The target is a DELTA-thalatoxin-Avl1a-like protein from Xenopus.

Target sequence: MQPLVELVSKVDTGRCVCIEIANKTSSITLSSPSSYCDSGFVYCPPPPTISPGNVDHCMFVKTPSTACGSVGVLTYHYSETHTIAILFSNPFDYNIHSIYFGALITDEVRKADQALYNEMYHYDGQSDHQKLIEVTRNGESLGVHLGHVKVLATMSNDKKAILRVEILETGA

Starting minibinder sequence: GPIYNALRILYPEELGDFIQMVKLLIATQPPGSADAIRLQEILDAAEAGDEGNLDADLNFLKQFFEANPDLYEKYIKH

A model of the two together, with the target as the first chain:
């Protein structure tokens, strides 16, 4: 069992999203994290920075004693003017809603808030720098890019889901 | 409907959370009120593992949330 999978399995919750972030760049530091929970709350906060070559994680859980899921947005800055945002949505009732996840790369400084969540959750377009994906089968994957920064992400179709994010530099 | 379905998932999957939710709902009601008494009966059944009246209990909770929008927002919606 992978260490992160073992860690997640031991958390006593009915719905969660653990976000693993691998900084696969040689020179970009991820910094100034922000999170917004439309449902649930932060269980393990995002680290203040993720240096080039490093991997770290954070975790969001449903609110205990409710029939609500784990839903929100996480942001990191990768320069003074650029933001990566990750949307996660692990709902409580899968008969009504599917698991969703999304990514946005933007040349604006953004913080995770209700406005960013609403913008990403209701995104119905197709662009190179923003996507929203329904998780089906065993999981799904997406990729977005802006300039020379690329974000690849996968999310499992589980009550205790793992959303794996890779930040890369590309020649595109 | 959606409230009943959510309760039908919560009860078997997260019985401890269901029990705690009902305790919190009781605390929102005037002591001795009809709703407080019925909620206490639901709590007692859940703590005893008694599912003999589960459909009626969950239907009462559905109606309770329909009549209490702030509690619906806090515990079910989202």
């Amino acid at each position: 069992m992978q260490p992160l999978v073992e860690l997640v399995s031991k958390v006593d919750t009915g719905r969660c999203v653990c976000i693993e972030i691998a900084n696969k760049t040689s020179s970009i530091t991820l910094s100034s994290p922000s999170s917004y929970c439309d449902s649930g709350f932060v269980y393990c906060p995002p680290p203040p920075t993720i240096s080039p070559g490093n991997v770290d994680h954070c975790m969001f859980v449903k609110t205990p004693s409710t029939a609500c899921g784990s839903v929100g947005v996480l942001t990191y800055h990768y320069s003074e003017t650029h933001t990566i945002a990750i949307l996660f949505s692990n709902p409580f009732d899968y008969n009504i809603h599917s698991i969703y996840f999304g990514a946005l790369i933007t040349d604006e400084v953004r913080k995770a808030d209700q406005a960013l969540y609403n913008e990403m959750y209701h995104y119905d377009g197709q662009s190179d720098h923003q996507k929203l994906i329904e998780v089906t089968r065993n999981g799904e994957s997406l990729g977005v890019h802006l300039g020379h920064v690329k974000v690849l992400a996968t999310m499992s179709n589980d009550k205790k889901a793992i959303l794996r994010v890779e930040i890369l530099e590309t020649g595109a | 409907g959606p409230i009943y379905n959510a309760l039908r998932i919560l009860y078997p999957e997260e019985l401890g959370d269901f029990i705690q939710m009902v305790k919190l709902l009781i605390a929102t009601q005037p002591p001795g009120s009809a709703d407080a008494i019925r909620l206490q009966e639901i709590l007692d059944a859940a703590e005893a593992g008694d599912e003999g009246n589960l459909d009626a209990d969950l239907n009462f909770l559905k109606q309770f949330f329909e009549a209490n929008p702030d509690l619906y927002e806090k515990y079910i919606k989202h």

Every structure here is predicted, and every binding outcome is inferred from those models rather than measured.

## Step 1: Two glutamates and Ile76

Once p.Glu13Arg/p.Glu14Asp/p.Ile76Leu is introduced, the binder is predicted to bind far more loosely. In the parent sequence, Glu13 in helix 1 forms salt bridges with target Arg15 and Lys159, loop residue Glu14 pairs with target Lys62, and Ile76 only grazes the surface. The variant cannot be placed reliably. Arginine facing positive charges is the obvious suspect, though the shorter Asp14 could also contribute.

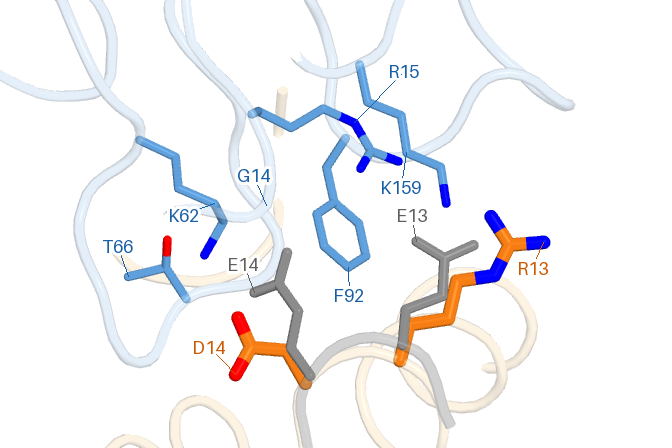
The p.Glu13Arg/p.Glu14Asp swaps near target Arg15, Lys62 and Lys159, with old side chains gray, new ones orange and target residues blue. The close-ups each come from a single predicted structure, whose polar contacts are dashed; only those that persist from model to model count as bonds in the text.

## Step 2: Asn5 and Met21

Basically, p.Asn5Thr/p.Met21Ile pushes predicted binding sharply downward. Binder Asn5 starts out brushing target Asp93, while Met21 in helix 2 rests against target Ser65. After the swaps, no convincing complex emerges. Both put beta-branched side chains into helices, which may strain them, but their effects cannot be separated.

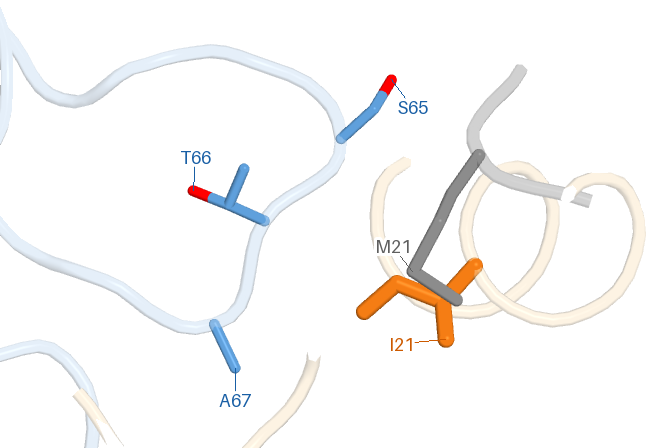
The p.Met21Ile swap beside target Ser65, Thr66 and Ala67.

## Step 3: Along helix 2

Following p.Asp17Asn/p.Met21Arg/p.Leu24Phe, the binder is expected to bind much more weakly. Binder Asp17 normally forms a salt bridge with target Lys62, nestles against Pro64 and Ser65, and hydrogen-bonds to the Ser65 backbone. Asparagine gives up that charge, while binder Arg21 and Phe24 add bulk near target Ser65. Any of these could explain why the model finds no dependable arrangement.

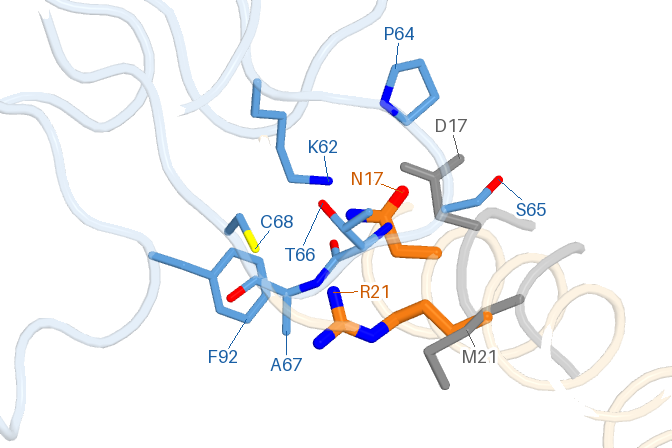
The p.Asp17Asn/p.Met21Arg swaps, laid onto the earlier design's pose, near target Lys62, Pro64 and Ser65.

## Step 4: The N-terminus

The p.Gly1Ser variant is predicted to bind the target better. Neither glycine nor serine makes a lasting contact, but neighbouring binder Pro2 now leans on target Ile96. The benefit may therefore be indirect, with serine restraining a flexible end. This variant becomes the parent sequence.

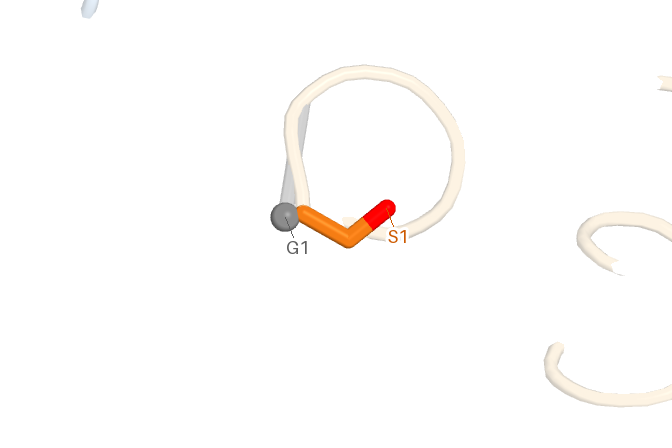
The p.Gly1Ser swap, with no target residue close enough to draw.

## Step 5: Asp17 and Met21

With p.Asp17Glu/p.Met21Leu, the modelled binder holds the target far less firmly. Both swaps look conservative, yet the fit around target Lys62, Pro64 and Ser65 gives way to an uncertain placement. Glutamate keeps the charge but reaches farther, and leucine branches where methionine bends, suggesting that this target loop is particular about shape.

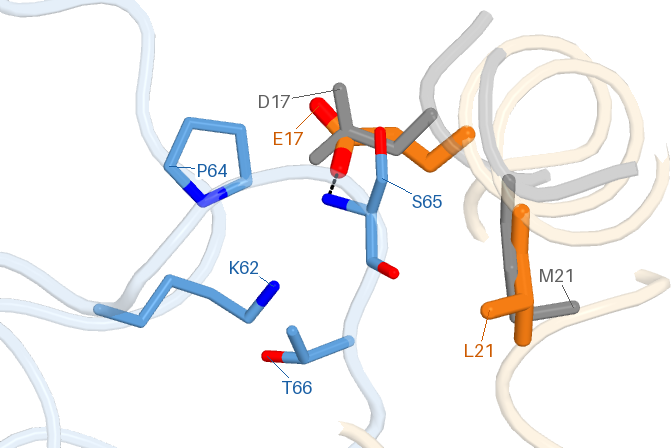
The p.Asp17Glu/p.Met21Leu swaps facing target Lys62, Pro64, Ser65 and Thr66.

## Step 6: Leu10, Asp17 and His78

Once p.Leu10Met/p.Asp17Ile/p.His78Asn is in place, computed binding is far looser. In the parent sequence, Leu10 lies against target Thr66 and Phe92, and His78 shares a backbone hydrogen bond with target Gly69. The variant has no trustworthy docking. Ile17 cannot reproduce aspartate's salt bridge or hydrogen bond, a plausible cause, though the other swaps may matter too.

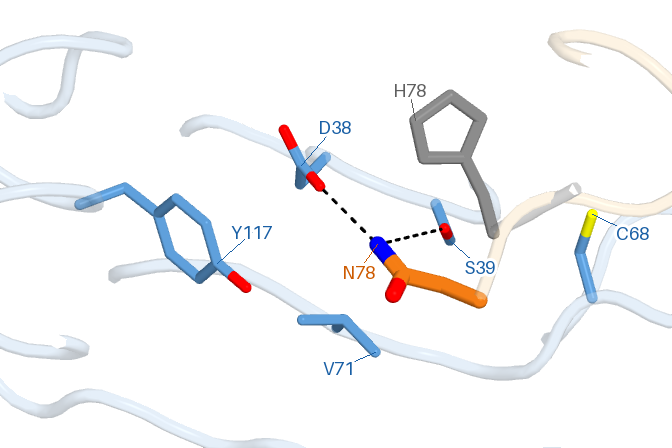
The p.His78Asn swap near target Asp38, Ser39 and Cys68.

## Step 7: Tyr72 and His78

Here, p.Tyr72Gln/p.His78Ile pushes predicted binding upward. Binder position 72, in helix 5, has no steady contact before or after, but the tail rearranges. Residue 78 leaves target Gly69, settles against Ile96 and hydrogen-bonds through its backbone to His97. Binder Lys77 gains a backbone hydrogen bond with target Ala67 and contact with Cys68. Pairing two hydrophobic isoleucines plausibly helps, although neither swap is tested alone. Both are carried forward.

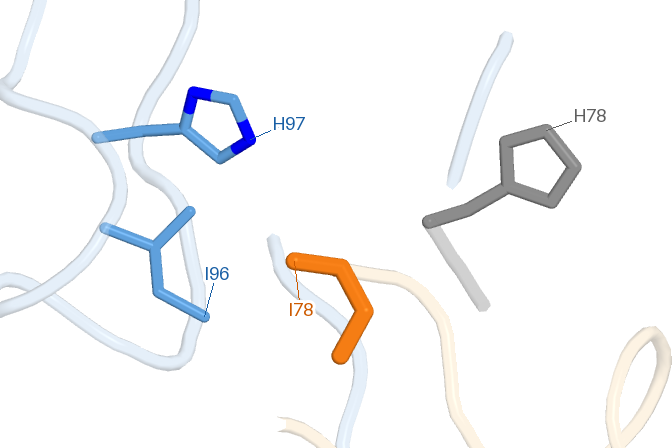
The p.His78Ile swap beside target Ile96 and His97, with the old binder laid onto the new pose.

## Step 8: Ala6, Ile9 and Glu14

Following p.Ala6Met/p.Ile9Val/p.Glu14Val, the binder is predicted to bind far more weakly. Beforehand, binder Ala6 and Ile9 sit against target Phe92, and binder Glu14 engages target Lys62 and the Gly14 backbone. Afterwards, the complex is too uncertain to read. Methionine may crowd the aromatic ring, Val9 may fall short of it, and Val14 has no charge to offer.

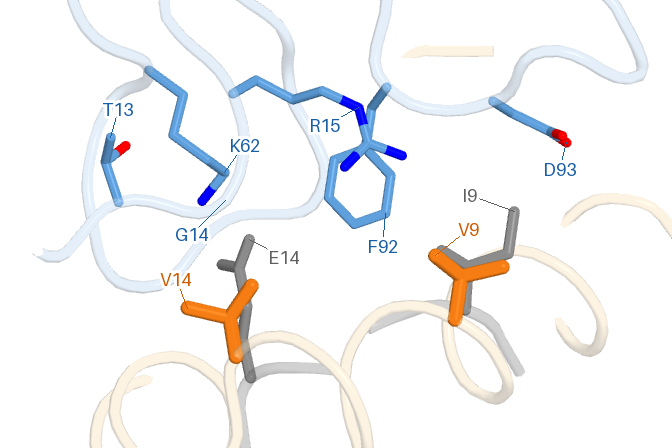
The p.Ile9Val/p.Glu14Val swaps near target Gly14, Lys62, Phe92 and Asp93.

## Step 9: Leu10 and Asp17

As for p.Leu10Ile/p.Asp17Gly, it binds the target worse in the model. Binder Ile10 still meets target Thr66 and Phe92, but Gly17 merely skims target Ser65, without aspartate's salt bridge or hydrogen bond. Binder Met21 also loses its contact there, while Glu14 shifts its hydrogen bond from target Gly14 to the Ser65 backbone. That looks like incomplete compensation for the missing aspartate.

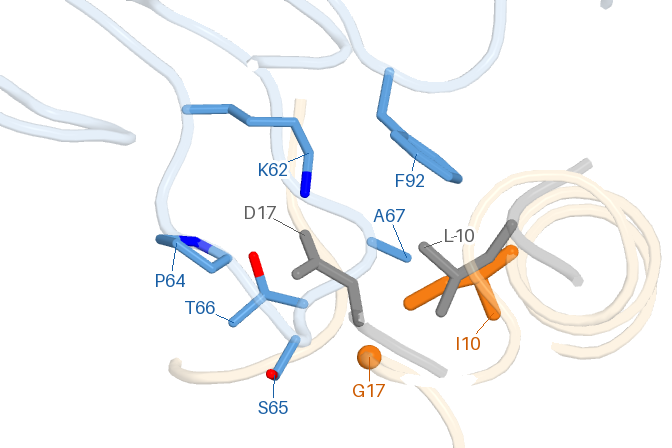
The p.Leu10Ile/p.Asp17Gly swaps beside target Lys62, Ser65, Thr66 and Phe92.

## Step 10: Gly16

With p.Gly16Asp, the binder is expected to hold the target about as firmly as before. This helix 2 position makes no persistent contact with either residue, so the added charge presumably finds no partner. The parent sequence keeps glycine.

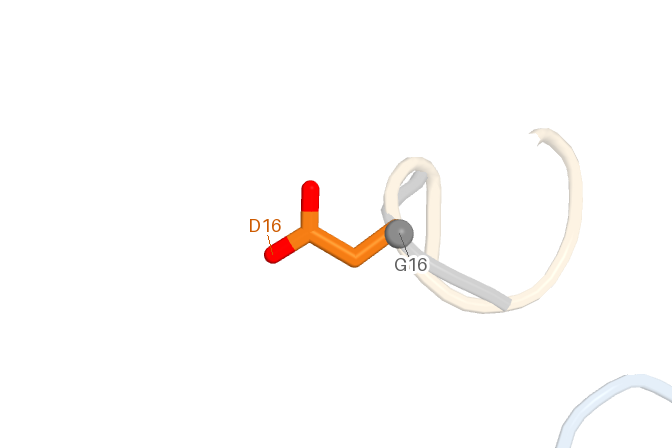
The p.Gly16Asp swap, with no target residue within drawing distance.

## Step 11: Pro2 and helix 4

Once p.Pro2Phe/p.Lys62Arg/p.Gln63Asp is introduced, the binder is predicted to bind far more tightly. Binder Phe2 only brushes target Ile96, as Pro2 does by this stage. The binder's own positions 62 and 63, in helix 4, have no steady contact before or after.

Elsewhere, binder Ile78 trades its hydrogen bond to target His97 for backbone hydrogen bonds with Phe92 and Asp93, and rests against Asp93. Binder Glu14 loses its hydrogen bond to target Gly14. The reseated tail may account for the gain, but the swapped residues' own contacts do not explain it. All three swaps enter the parent sequence.

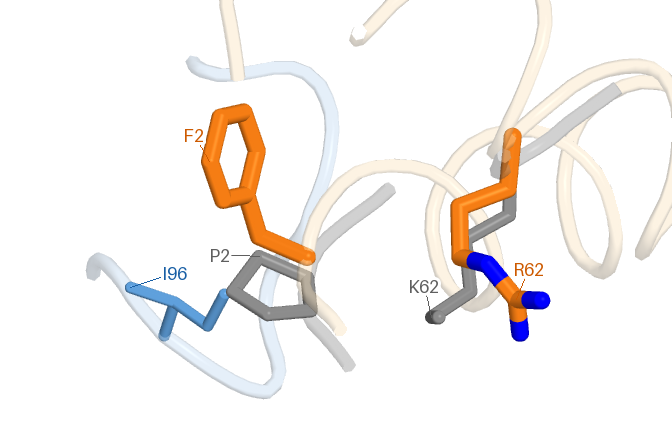
The binder's p.Pro2Phe/p.Lys62Arg swaps, shown with target Ile96.

## Step 12: Ala6

On its own, p.Ala6Tyr drives computed binding steeply downward. Alanine fits against target Phe92, whereas tyrosine reaches target Ala67, Asp93 and Ile96. Meanwhile, binder Ile78 loses its backbone hydrogen bonds with target Phe92 and Asp93. The large ring seems to compete with the tail for space, costing more than its new contacts return.

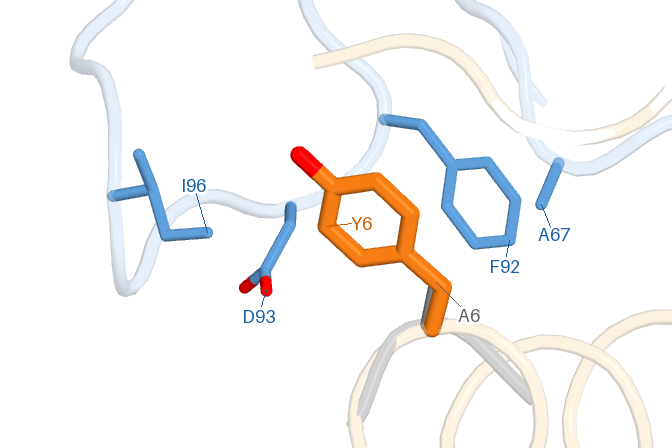
The p.Ala6Tyr swap among target Ala67, Phe92, Asp93 and Ile96.

## Step 13: Asn5

Following p.Asn5Tyr, modelled binding is far weaker. Asparagine only grazes target Asp93, and tyrosine does little more, also skimming Asn95. Along binder helix 1, however, Ala6 loses target Phe92, Leu10 loses target Thr66, and Glu13 loses its salt bridge to target Arg15. Binder Glu14 picks up target Arg15 and Phe92, suggesting that bulk at the rim nudges the helix out of place.

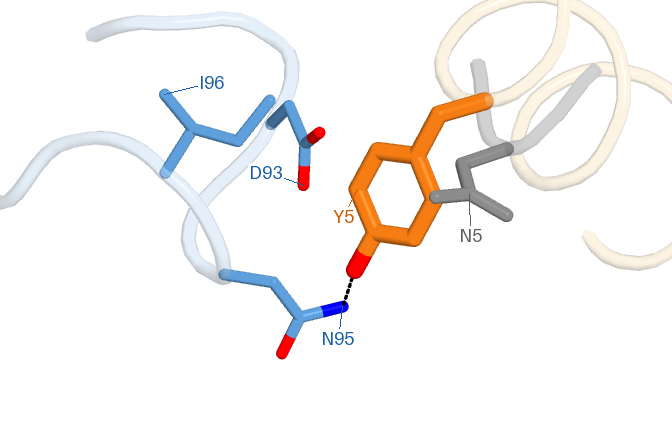
The p.Asn5Tyr swap near target Asp93, Asn95 and Ile96.

## Step 14: Ile78

The p.Ile78Lys variant is predicted to bind the target much worse. Lysine abandons isoleucine's site at target Phe92, Asp93 and Ile96, lying instead against His97 and Tyr121 with a backbone hydrogen bond to Gly69. The whole binder shifts, and its Ala6 and Ile9 come off target Phe92. A charged side chain apparently suits the hydrophobic site poorly, and new salt bridges from binder Glu14 do not make up the loss.

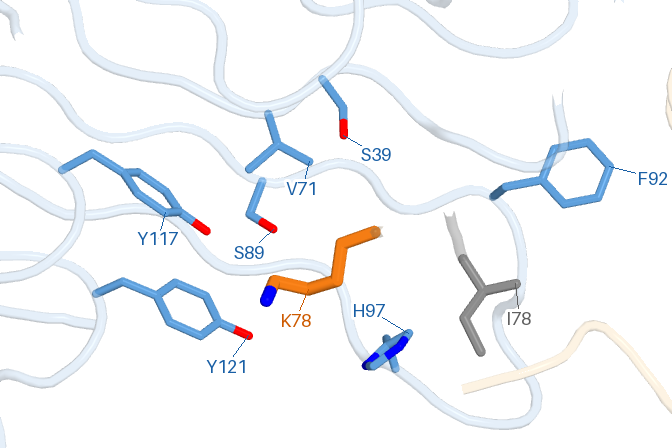
The p.Ile78Lys swap near target Phe92, His97 and Tyr121.

## Step 15: Glu13 and Glu14

With p.Glu13Asp/p.Glu14Lys, the binder's predicted hold is far less firm. Binder Asp13, still acidic but shorter, loses the salt bridges to target Arg15 and Lys159. Binder Lys14 leaves target Lys62, probably repelled, and just brushes Asp12. Binder Asp17 also loses its salt bridge and hydrogen bond, so the damage spreads despite fresh tail contacts. The parent sequence stays unchanged.

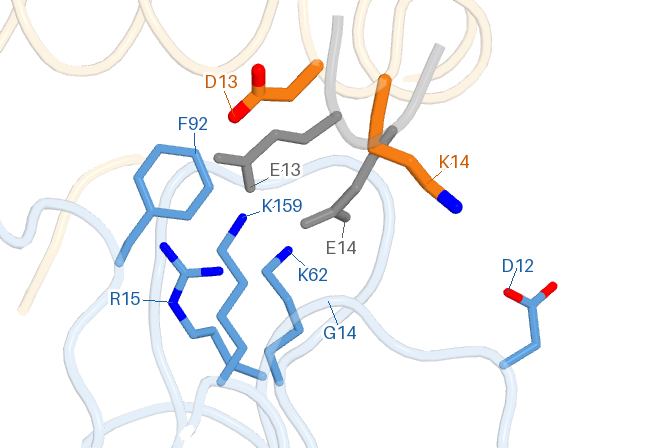
The p.Glu13Asp/p.Glu14Lys swaps near target Asp12, Arg15, Lys62 and Lys159.

## What the target wants

The best design comes from step 11 and is predicted to bind far better than the start, with a confidently modelled interface. It carries p.Gly1Ser/p.Pro2Phe/p.Lys62Arg/p.Gln63Asp/p.Tyr72Gln/p.His78Ile.

Final sequence: SFIYNALRILYPEELGDFIQMVKLLIATQPPGSADAIRLQEILDAAEAGDEGNLDADLNFLRDFFEANPDLQEKYIKI

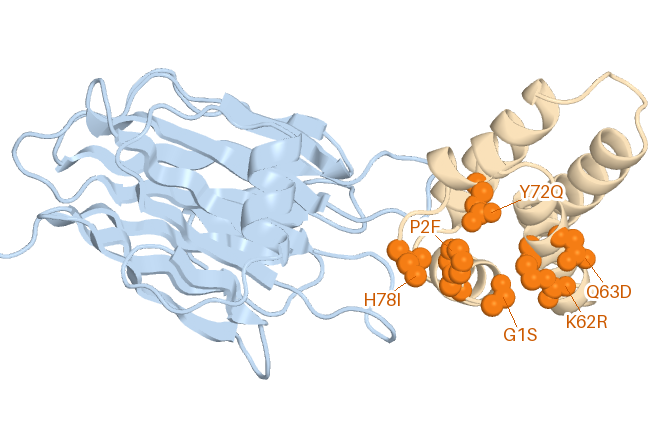
The final complex, with the target pale blue, the binder pale orange and side chains that differ from the start as orange spheres.

The predictions favor acidic binder residues facing the target's basic patch: Glu13 for target Arg15 and Lys159, and Glu14 and Asp17 for target Lys62. Reach may matter alongside charge, although these positions only ever change in combination with other swaps.

They also favor a snug nonpolar face against target Phe92, made of a small binder Ala6 and aliphatic Ile9 and Leu10. Binder Asp17, Gln20 and Met21 surround target Ser65. Near the binder's C-terminus, Tyr75 and Lys77 hydrogen-bond to the backbone of target Ala67, and Lys77 pairs with target Asp38. Hydrophobic Ile78 meets target Ile96 while its backbone engages target Phe92 and Asp93.

The models argue against bulky tyrosine at binder positions 5 and 6, lysine at 78 and disturbing the acidic trio, and every combination that replaces Met21 also fares badly. They favor keeping the central contacts intact and adjusting the chain ends and outlying positions around them.